The target is bovine interferon beta-2, an antiviral cytokine. Its site here is a mostly helical surface with an adjoining loop, mixing acidic and hydrophobic side chains.

Target sequence: RSYSLLRFQQRRSLALCQKLLRQLPSTPQHCLEARMDFQMPEEMKQAQQFQKEDAILVIYEMLQQIFNILTRDFSSTGWSETIIEDLLEELYEQMNHLEPIQKEIMQKQNSTMGDTTVLHLRKYYFNLVQYLKSKEYNRCAWTVVRVQILRNFSFLTRLTGYLRE

Starting nanobody: QLQLQESGPGLVKPSETLSLTCTVSGGSTSRVWALVGWIRQPPGKGLEWIGHIFLNGSTSYNPSLENRVTISVDTSKNQFSLKLSSVTAADTAVYYCARLSVATLNSPKPRVKYRGQGTLVTVSS

Folding the sequences together gives this model.
Amino acid sequence: RSYSLLRFQQRRSLALCQKLLRQLPSTPQHCLEARMDFQMPEEMKQAQQFQKEDAILVIYEMLQQIFNILTRDFSSTGWSETIIEDLLEELYEQMNHLEPIQKEIMQKQNSTMGDTTVLHLRKYYFNLVQYLKSKEYNRCAWTVVRVQILRNFSFLTRLTGYLRE
Amino acid sequence: QLQLQESGPGLVKPSETLSLTCTVSGGSTSRVWALVGWIRQPPGKGLEWIGHIFLNGSTSYNPSLENRVTISVDTSKNQFSLKLSSVTAADTAVYYCARLSVATLNSPKPRVKYRGQGTLVTVSS
């Protein structure tokens, strides 16, 4: 299977997603709630040790989680629905490109580091959603989550470097 | 400007399936398909949400109708559709297709951004 086309498609898509997300207005540090610290799993510090199968599992999970977050009620933000719709379409297309490969990897069940990392990512994203819920999806809470998603896209871009032959 | 136009038979016999199509025209992008759906207004009553479909194919239906309703999209024809099975006189209404706000996707009260002019469907022998 050729990962060169997949890597190119993913990197282009992630760059567009970052561009779109940066166009949304952000509220500066005067939102007191912005002090929340959401740490990505420790496994992400060792991403250079990922096999390409691990990277695919992690990328797929992160895209799904970001997609799920952006379908939550962002009406308090005044964010452009058009920008959010473009983000959701881009994420959906990239998940579709990865899905056959991800299913093949899960069928073989031969990646232990990827499986563990995915479980820790699910906890990280669960905490982000619970934070939004606890703040009743207010504008300041969304500002915190937007920063986290931007950091997530930067990390995703680095992960695509492990989609090599 | 985005335009939505309902089409389909205006008269349906009891126990048959009501089938409507919404044709989408205008607009400059495929974003119209992010969240689309159907609402209706029975004679002398308020608007009733029927259901909607999101760009990933997931559907959400009014619980009182969910066993009888199917909503689908055909982007190649710029259309989406409603099928309501086993109709009775209680299903007589003006039916509207709609483009809904993604910000209210998970809200119990989806907000309508654009709505068609409506088409009367009468269920009668």

Numbering runs sequentially along each chain and follows no antibody scheme. All mutations are in the binder, and target residues are marked as such. Each variant is built on and compared with the template, the best design so far. Every structure, and every gain, loss or tie, is computed rather than measured.

## Variant 1

Does L55->A + N106->G favour or disfavour binding?

Prediction: It disfavours binding, and the template stays. In the template, L55 in CDR2 rests against target F67 and Y92, while N106 in CDR3 hydrogen-bonds to the backbone of target T71. Trimming both plausibly removes these supports, but the variant cannot be placed reliably on the target.

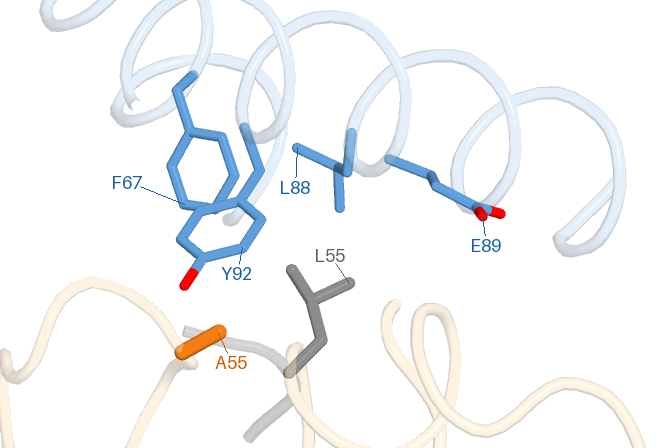
L55->A near target F67, L88 and Y92, with the old side chain gray, the new one orange and target residues blue. In every panel, a dashed line is a polar contact in that particular model; the description keeps to bonds found in a majority of the models.

## Variant 2

How would a binder carrying F54->I + R99->I + A103->L fare?

Prediction: Likely far worse than the template, which stands. F54 lies against target F67, T71 and L88, R99 forms a salt bridge with target E85, and A103 meets target F74, S75 and E81. No dependable complex emerges, and the effects of losing a ring, losing a charge and adding bulk cannot be separated.

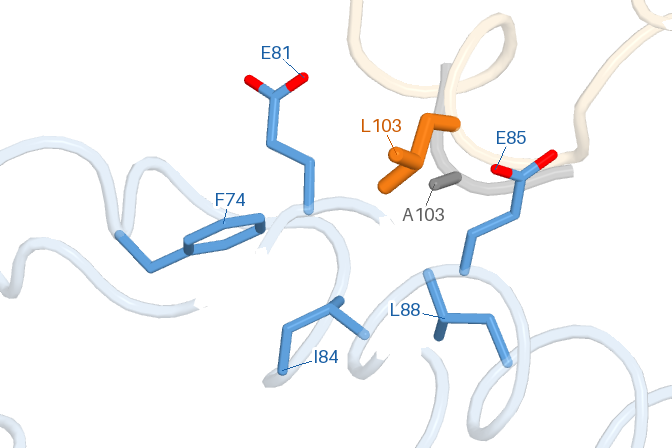
A103->L near target F74, E81 and E85, with the old binder overlaid on the new pose.

## Variant 3

With L55->Y + S60->N + S107->E, is binding tightened or loosened?

Prediction: Probably loosened, so none is kept. Y55 retains leucine's partners, reaches target L88 and adds a backbone hydrogen bond with target Y92. Position 60 stays out of steady contact, and E107 only grazes target D73 and Y137. The binder shifts, gaining CDR1 contacts but parting F54 from target F67, and L105 and N106 from target T71. Those losses may outweigh the gains.

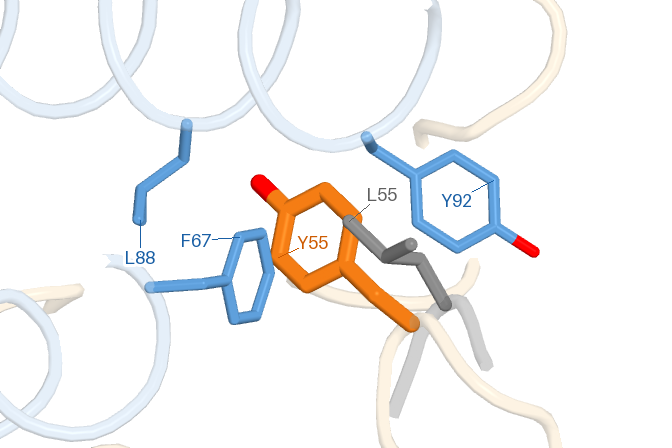
L55->Y near target F67, L88 and Y92, with the old binder overlaid on the new pose.

## Variant 4

Does V102->L + R111->K leave the target more firmly bound?

Prediction: Yes, far more firmly, and this becomes the template. In CDR3, V102 touches only target E85, whereas L102 also reaches target F67 and L88 and makes a backbone hydrogen bond with E85. K111 preserves arginine's salt bridge to target E81. As the binder repositions, A34 meets target Y92, and S101 and A103 hydrogen-bond to target E85. The longer leucine plausibly fills a hydrophobic patch, though neither mutation is tested alone.

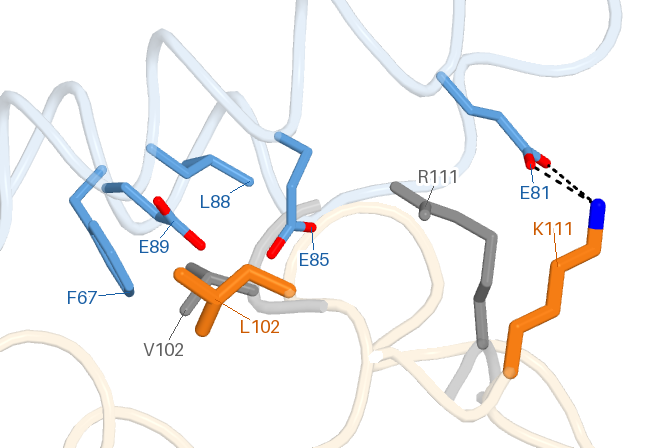
V102->L + R111->K near target F67, E81, E85 and L88, with the old binder overlaid on the new pose.

## Variant 5

After A103->Y, does the binder attach better?

Prediction: Yes, it attaches better, and Y103 joins the template. Tyrosine keeps alanine's packing against target F74, E81 and E85 and its backbone hydrogen bond with E85. A new hydrogen bond to target E81 may explain the gain, despite the loss of contact with target I84 and of S101's bond to target E85.

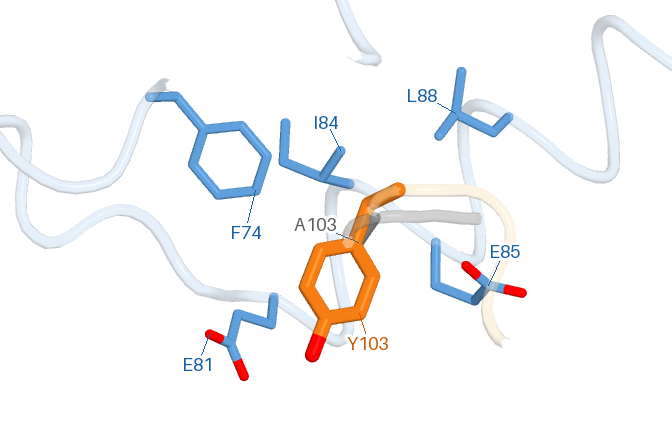
A103->Y beside target F74, E81, I84 and E85.

## Variant 6

Is binding favoured or disfavoured by A34->I + L55->V?

Prediction: It is disfavoured, and both are dropped. Position 34 in CDR1 trades target Y92 for E85, arguably a poorer partner for a hydrophobic side chain. V55 keeps target Y92 and adds F67, but L105 leaves target T71. Either mutation could be responsible.

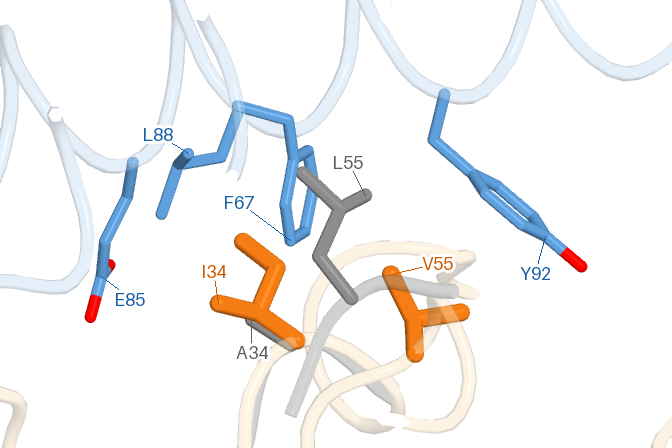
A34->I + L55->V near target F67, E85 and Y92, with the old binder overlaid on the new pose.

## Variant 7

How would W33->I + L105->T compare with the template?

Prediction: Likely far worse, so the template holds. Beforehand, W33 in CDR1 only brushes target Y92, and L105 in CDR3 leans on target T71. These modest contacts do not explain so large a drop, and the new binding geometry is uncertain.

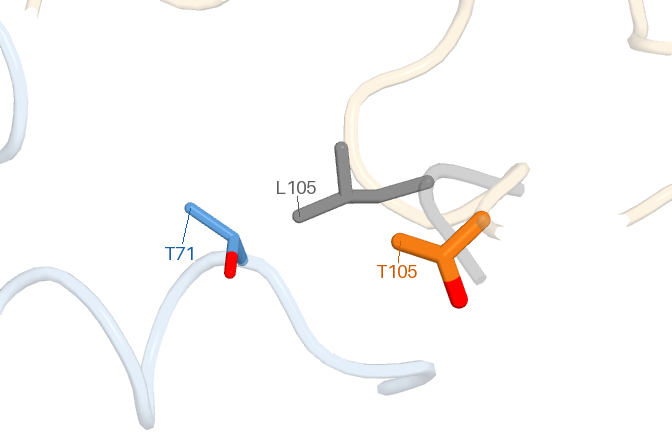
L105->T near target T71, with the old binder overlaid on the new pose.

## Variant 8

Does S30->I + S101->N tighten or loosen binding?

Prediction: Seemingly neither, and the template is unchanged. Both serines make only marginal contact. I30 now lies against target E93 and N96, and N101 against target E85, but the added packing on these polar residues brings no evident benefit.

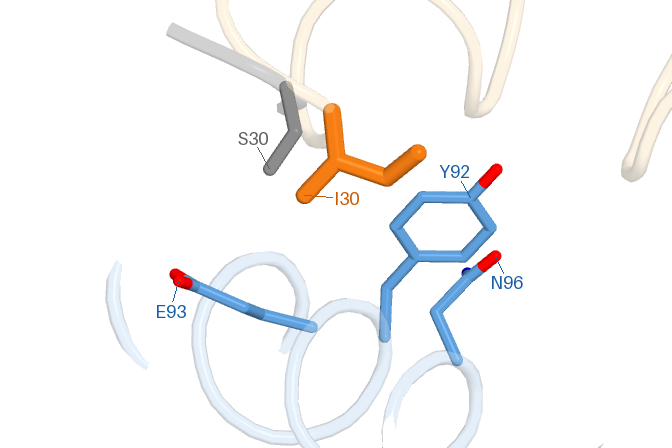
S30->I beside target Y92, E93 and N96.

## Variant 9

Is the target held more firmly with K111->Y?

Prediction: No, far less firmly, so K111 stays. Lysine forms a salt bridge with target E81, which neutral tyrosine cannot do, and the variant finds no reliable placement. Since arginine makes the same bridge, this single mutation suggests that positive charge matters here.

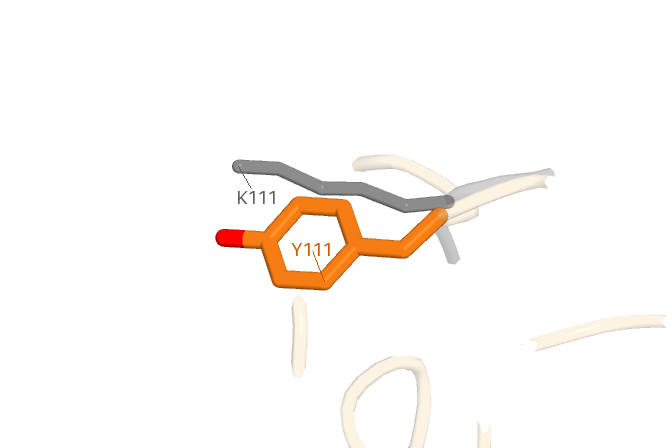
K111->Y, with the old binder overlaid on the new pose and no target residue near enough to draw.

## Variant 10

Does the binder attach better after W33->M + Y103->A?

Prediction: No, about as before, and neither is adopted. M33 skims target Y92 as tryptophan does. A103 gives up the hydrogen bond to target E81 but regains target I84. Added hydrogen bonds from S101 to target E85 and from N56 to target Y92 may compensate.

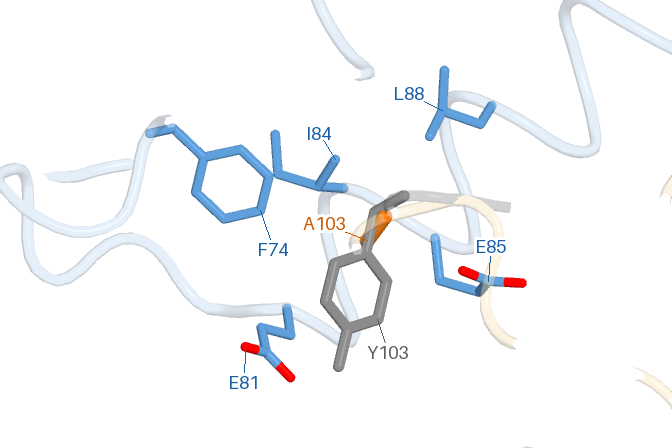
Y103->A beside target F74, E81, I84 and E85.

## Variant 11

Does L35->F favour or disfavour binding?

Prediction: It slightly disfavours binding, and L35 remains. Neither side chain at this CDR1 position touches the target steadily, so the effect is presumably indirect. Target Y92 passes from L55 to F54, and L105 picks up target F67.

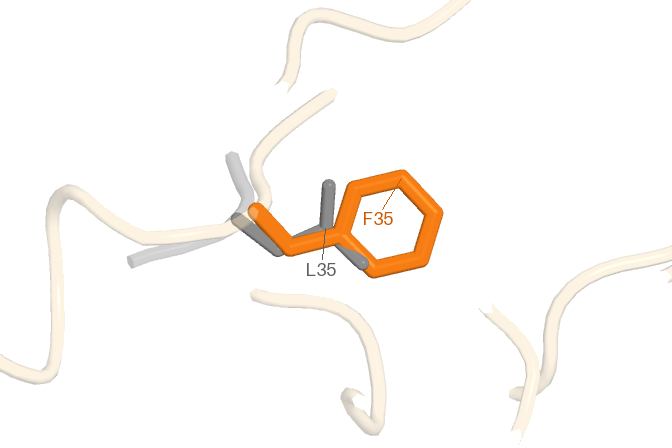
L35->F, with no target residue near enough to draw.

## Variant 12

Were the binder to carry Y103->L, how would it fare?

Prediction: Likely worse than the template, which is retained. Leucine keeps tyrosine's packing partners and adds target I84, but loses the hydrogen bonds with target E81 and E85. R99's salt bridge and L102's packing with target E85 also disappear, suggesting that leucine unsettles the network around that glutamate.

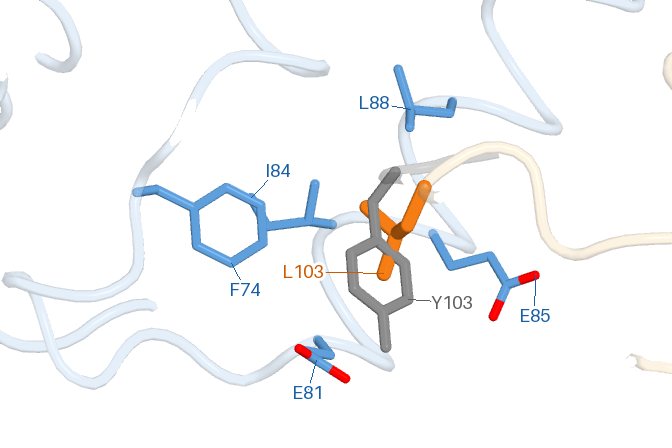
Y103->L among target F74, E81, I84 and E85.

## Variant 13

With Y103->T + L105->F, is binding tighter or looser?

Prediction: Looser, by the look of it, and both are set aside. T103 keeps the backbone bond with target E85 but loses the hydrogen bond to target E81, while F105 sits against target T71 as leucine does. Alanine also lacks that E81 bond in variant 10, so the contacts do not clearly explain the decline.

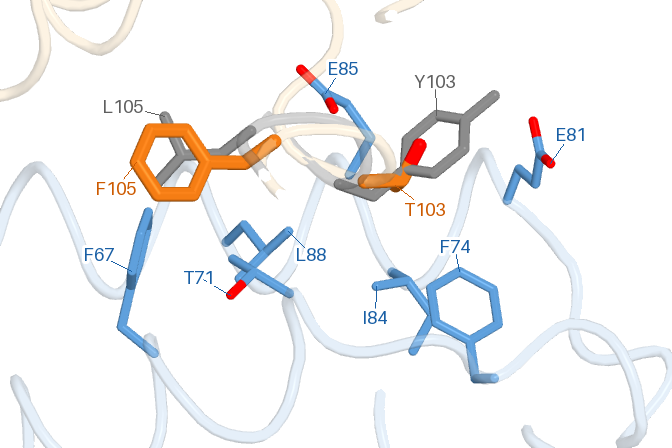
Y103->T + L105->F near target T71, F74, E81 and E85.

## Variant 14

Does W33->M + L55->Y + Y103->A give a firmer hold on the target?

Prediction: No, about as firm, so the template stands. M33 still skims target Y92, Y55 covers target F67 as well as Y92, and A103 trades target E81 for I84. This is variant 10 plus Y55, so tyrosine at 55 appears tolerated in this setting.

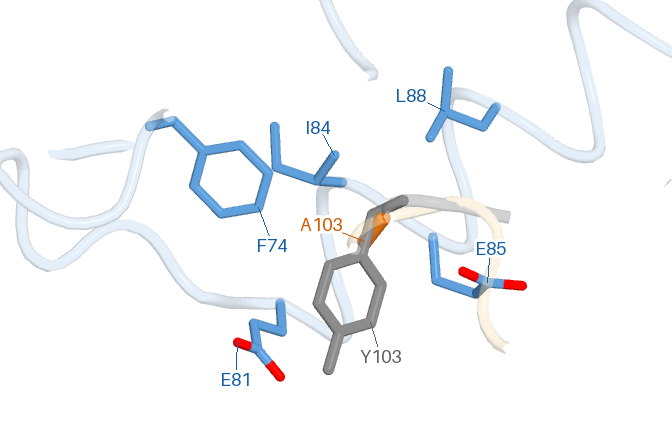
Y103->A near target F74, E81, I84 and E85.

## Variant 15

After R31->F + R99->K + L105->N, is attachment improved?

Prediction: No, the binder attaches far less well, and none is kept. In the template, R31 forms salt bridges with target E89, E90 and E93, R99 pairs with target E85 and E89, and L105 touches target T71. Removing R31's charge beside this acidic cluster is a plausible cause, but there is no trustworthy pose, and the other mutations may contribute.

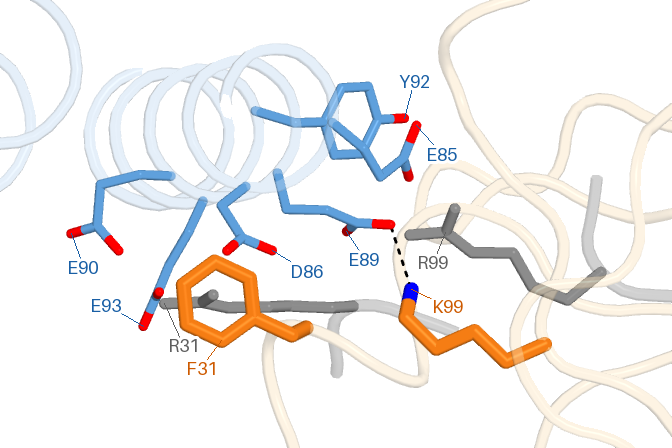
R31->F + R99->K near target E85, E89, E90 and E93.

## Variant 16

Is binding favoured or disfavoured by Y103->A + S107->R + K109->P?

Prediction: It is favoured, and all three enter the template. Where S107 has no steady partner, R107 forms salt bridges with target D73 and E81. A103 keeps the backbone bond with target E85, and position 109 remains without steady contact. N106 replaces L105 against target T71. The new bridges are the likeliest explanation, though proline might also stiffen CDR3, and no variant isolates either effect.

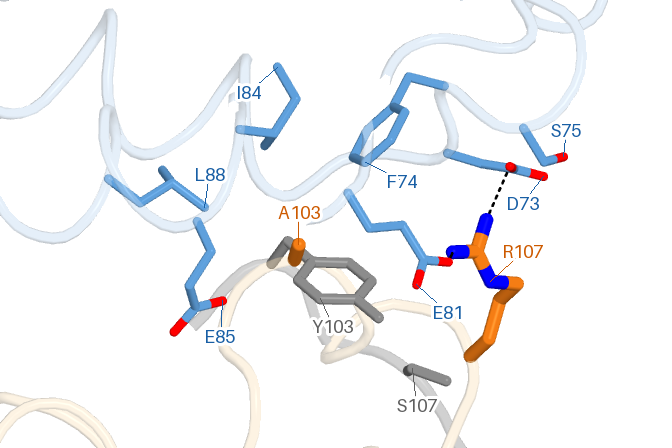
Y103->A + S107->R beside target D73, F74, E81 and E85.

## Variant 17

How would S30->W + L55->V + T104->H fare against the template?

Prediction: Likely far worse, and the template is kept. W30 retains serine's hydrogen bond to target E93 and adds packing, while H104 turns a glancing contact with target E81 into a hydrogen bond. However, V55 loses target F67, R31 loses its salt bridge to target E93, and A34 leaves target Y92. The added bulk may displace more useful contacts.

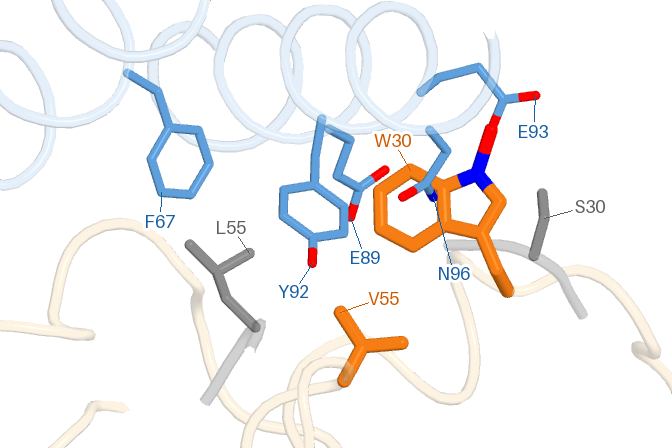
S30->W + L55->V near target F67, E89, Y92 and E93.

## What the target wants

Variant 16 is the best design overall, predicted to bind far better than the start. Its net mutations are V102->L + S107->R + K109->P + R111->K.

Final sequence: QLQLQESGPGLVKPSETLSLTCTVSGGSTSRVWALVGWIRQPPGKGLEWIGHIFLNGSTSYNPSLENRVTISVDTSKNQFSLKLSSVTAADTAVYYCARLSLATLNRPPPKVKYRGQGTLVTVSS

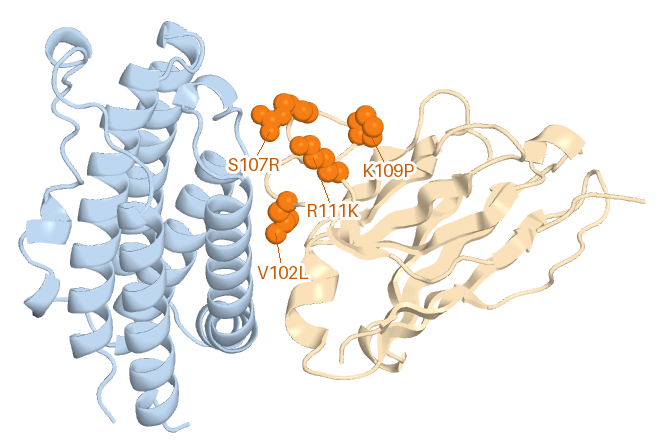
The final complex, with the target pale blue, the binder pale orange and side chains that differ from the start as orange spheres.

The predictions favour positive side chains facing the target's acidic residues. R31 pairs with target E89, E90 and E93, R99 and K113 with target E85 and E89, R107 with target D73 and E81, and K111 with target E81.

They also favour hydrophobic cover for target F67, L88 and Y92, supplied together by A34, F54, L55 and L102. Hydrogen bonds secure CDR3, running from S101, L102 and A103 to target E85, and from N106 to the backbone of target T71 and R72. Position 103 accepts alanine or tyrosine.

The single mutations predicted to hurt are tyrosine at 111, leucine at 103 and, mildly, phenylalanine at 35. Combinations that shrink L55 or replace R31, R99 or L105 also fare worse, though individual blame is uncertain. Extra contact alone is not enough, and the predictions favour additions that preserve the existing salt bridges.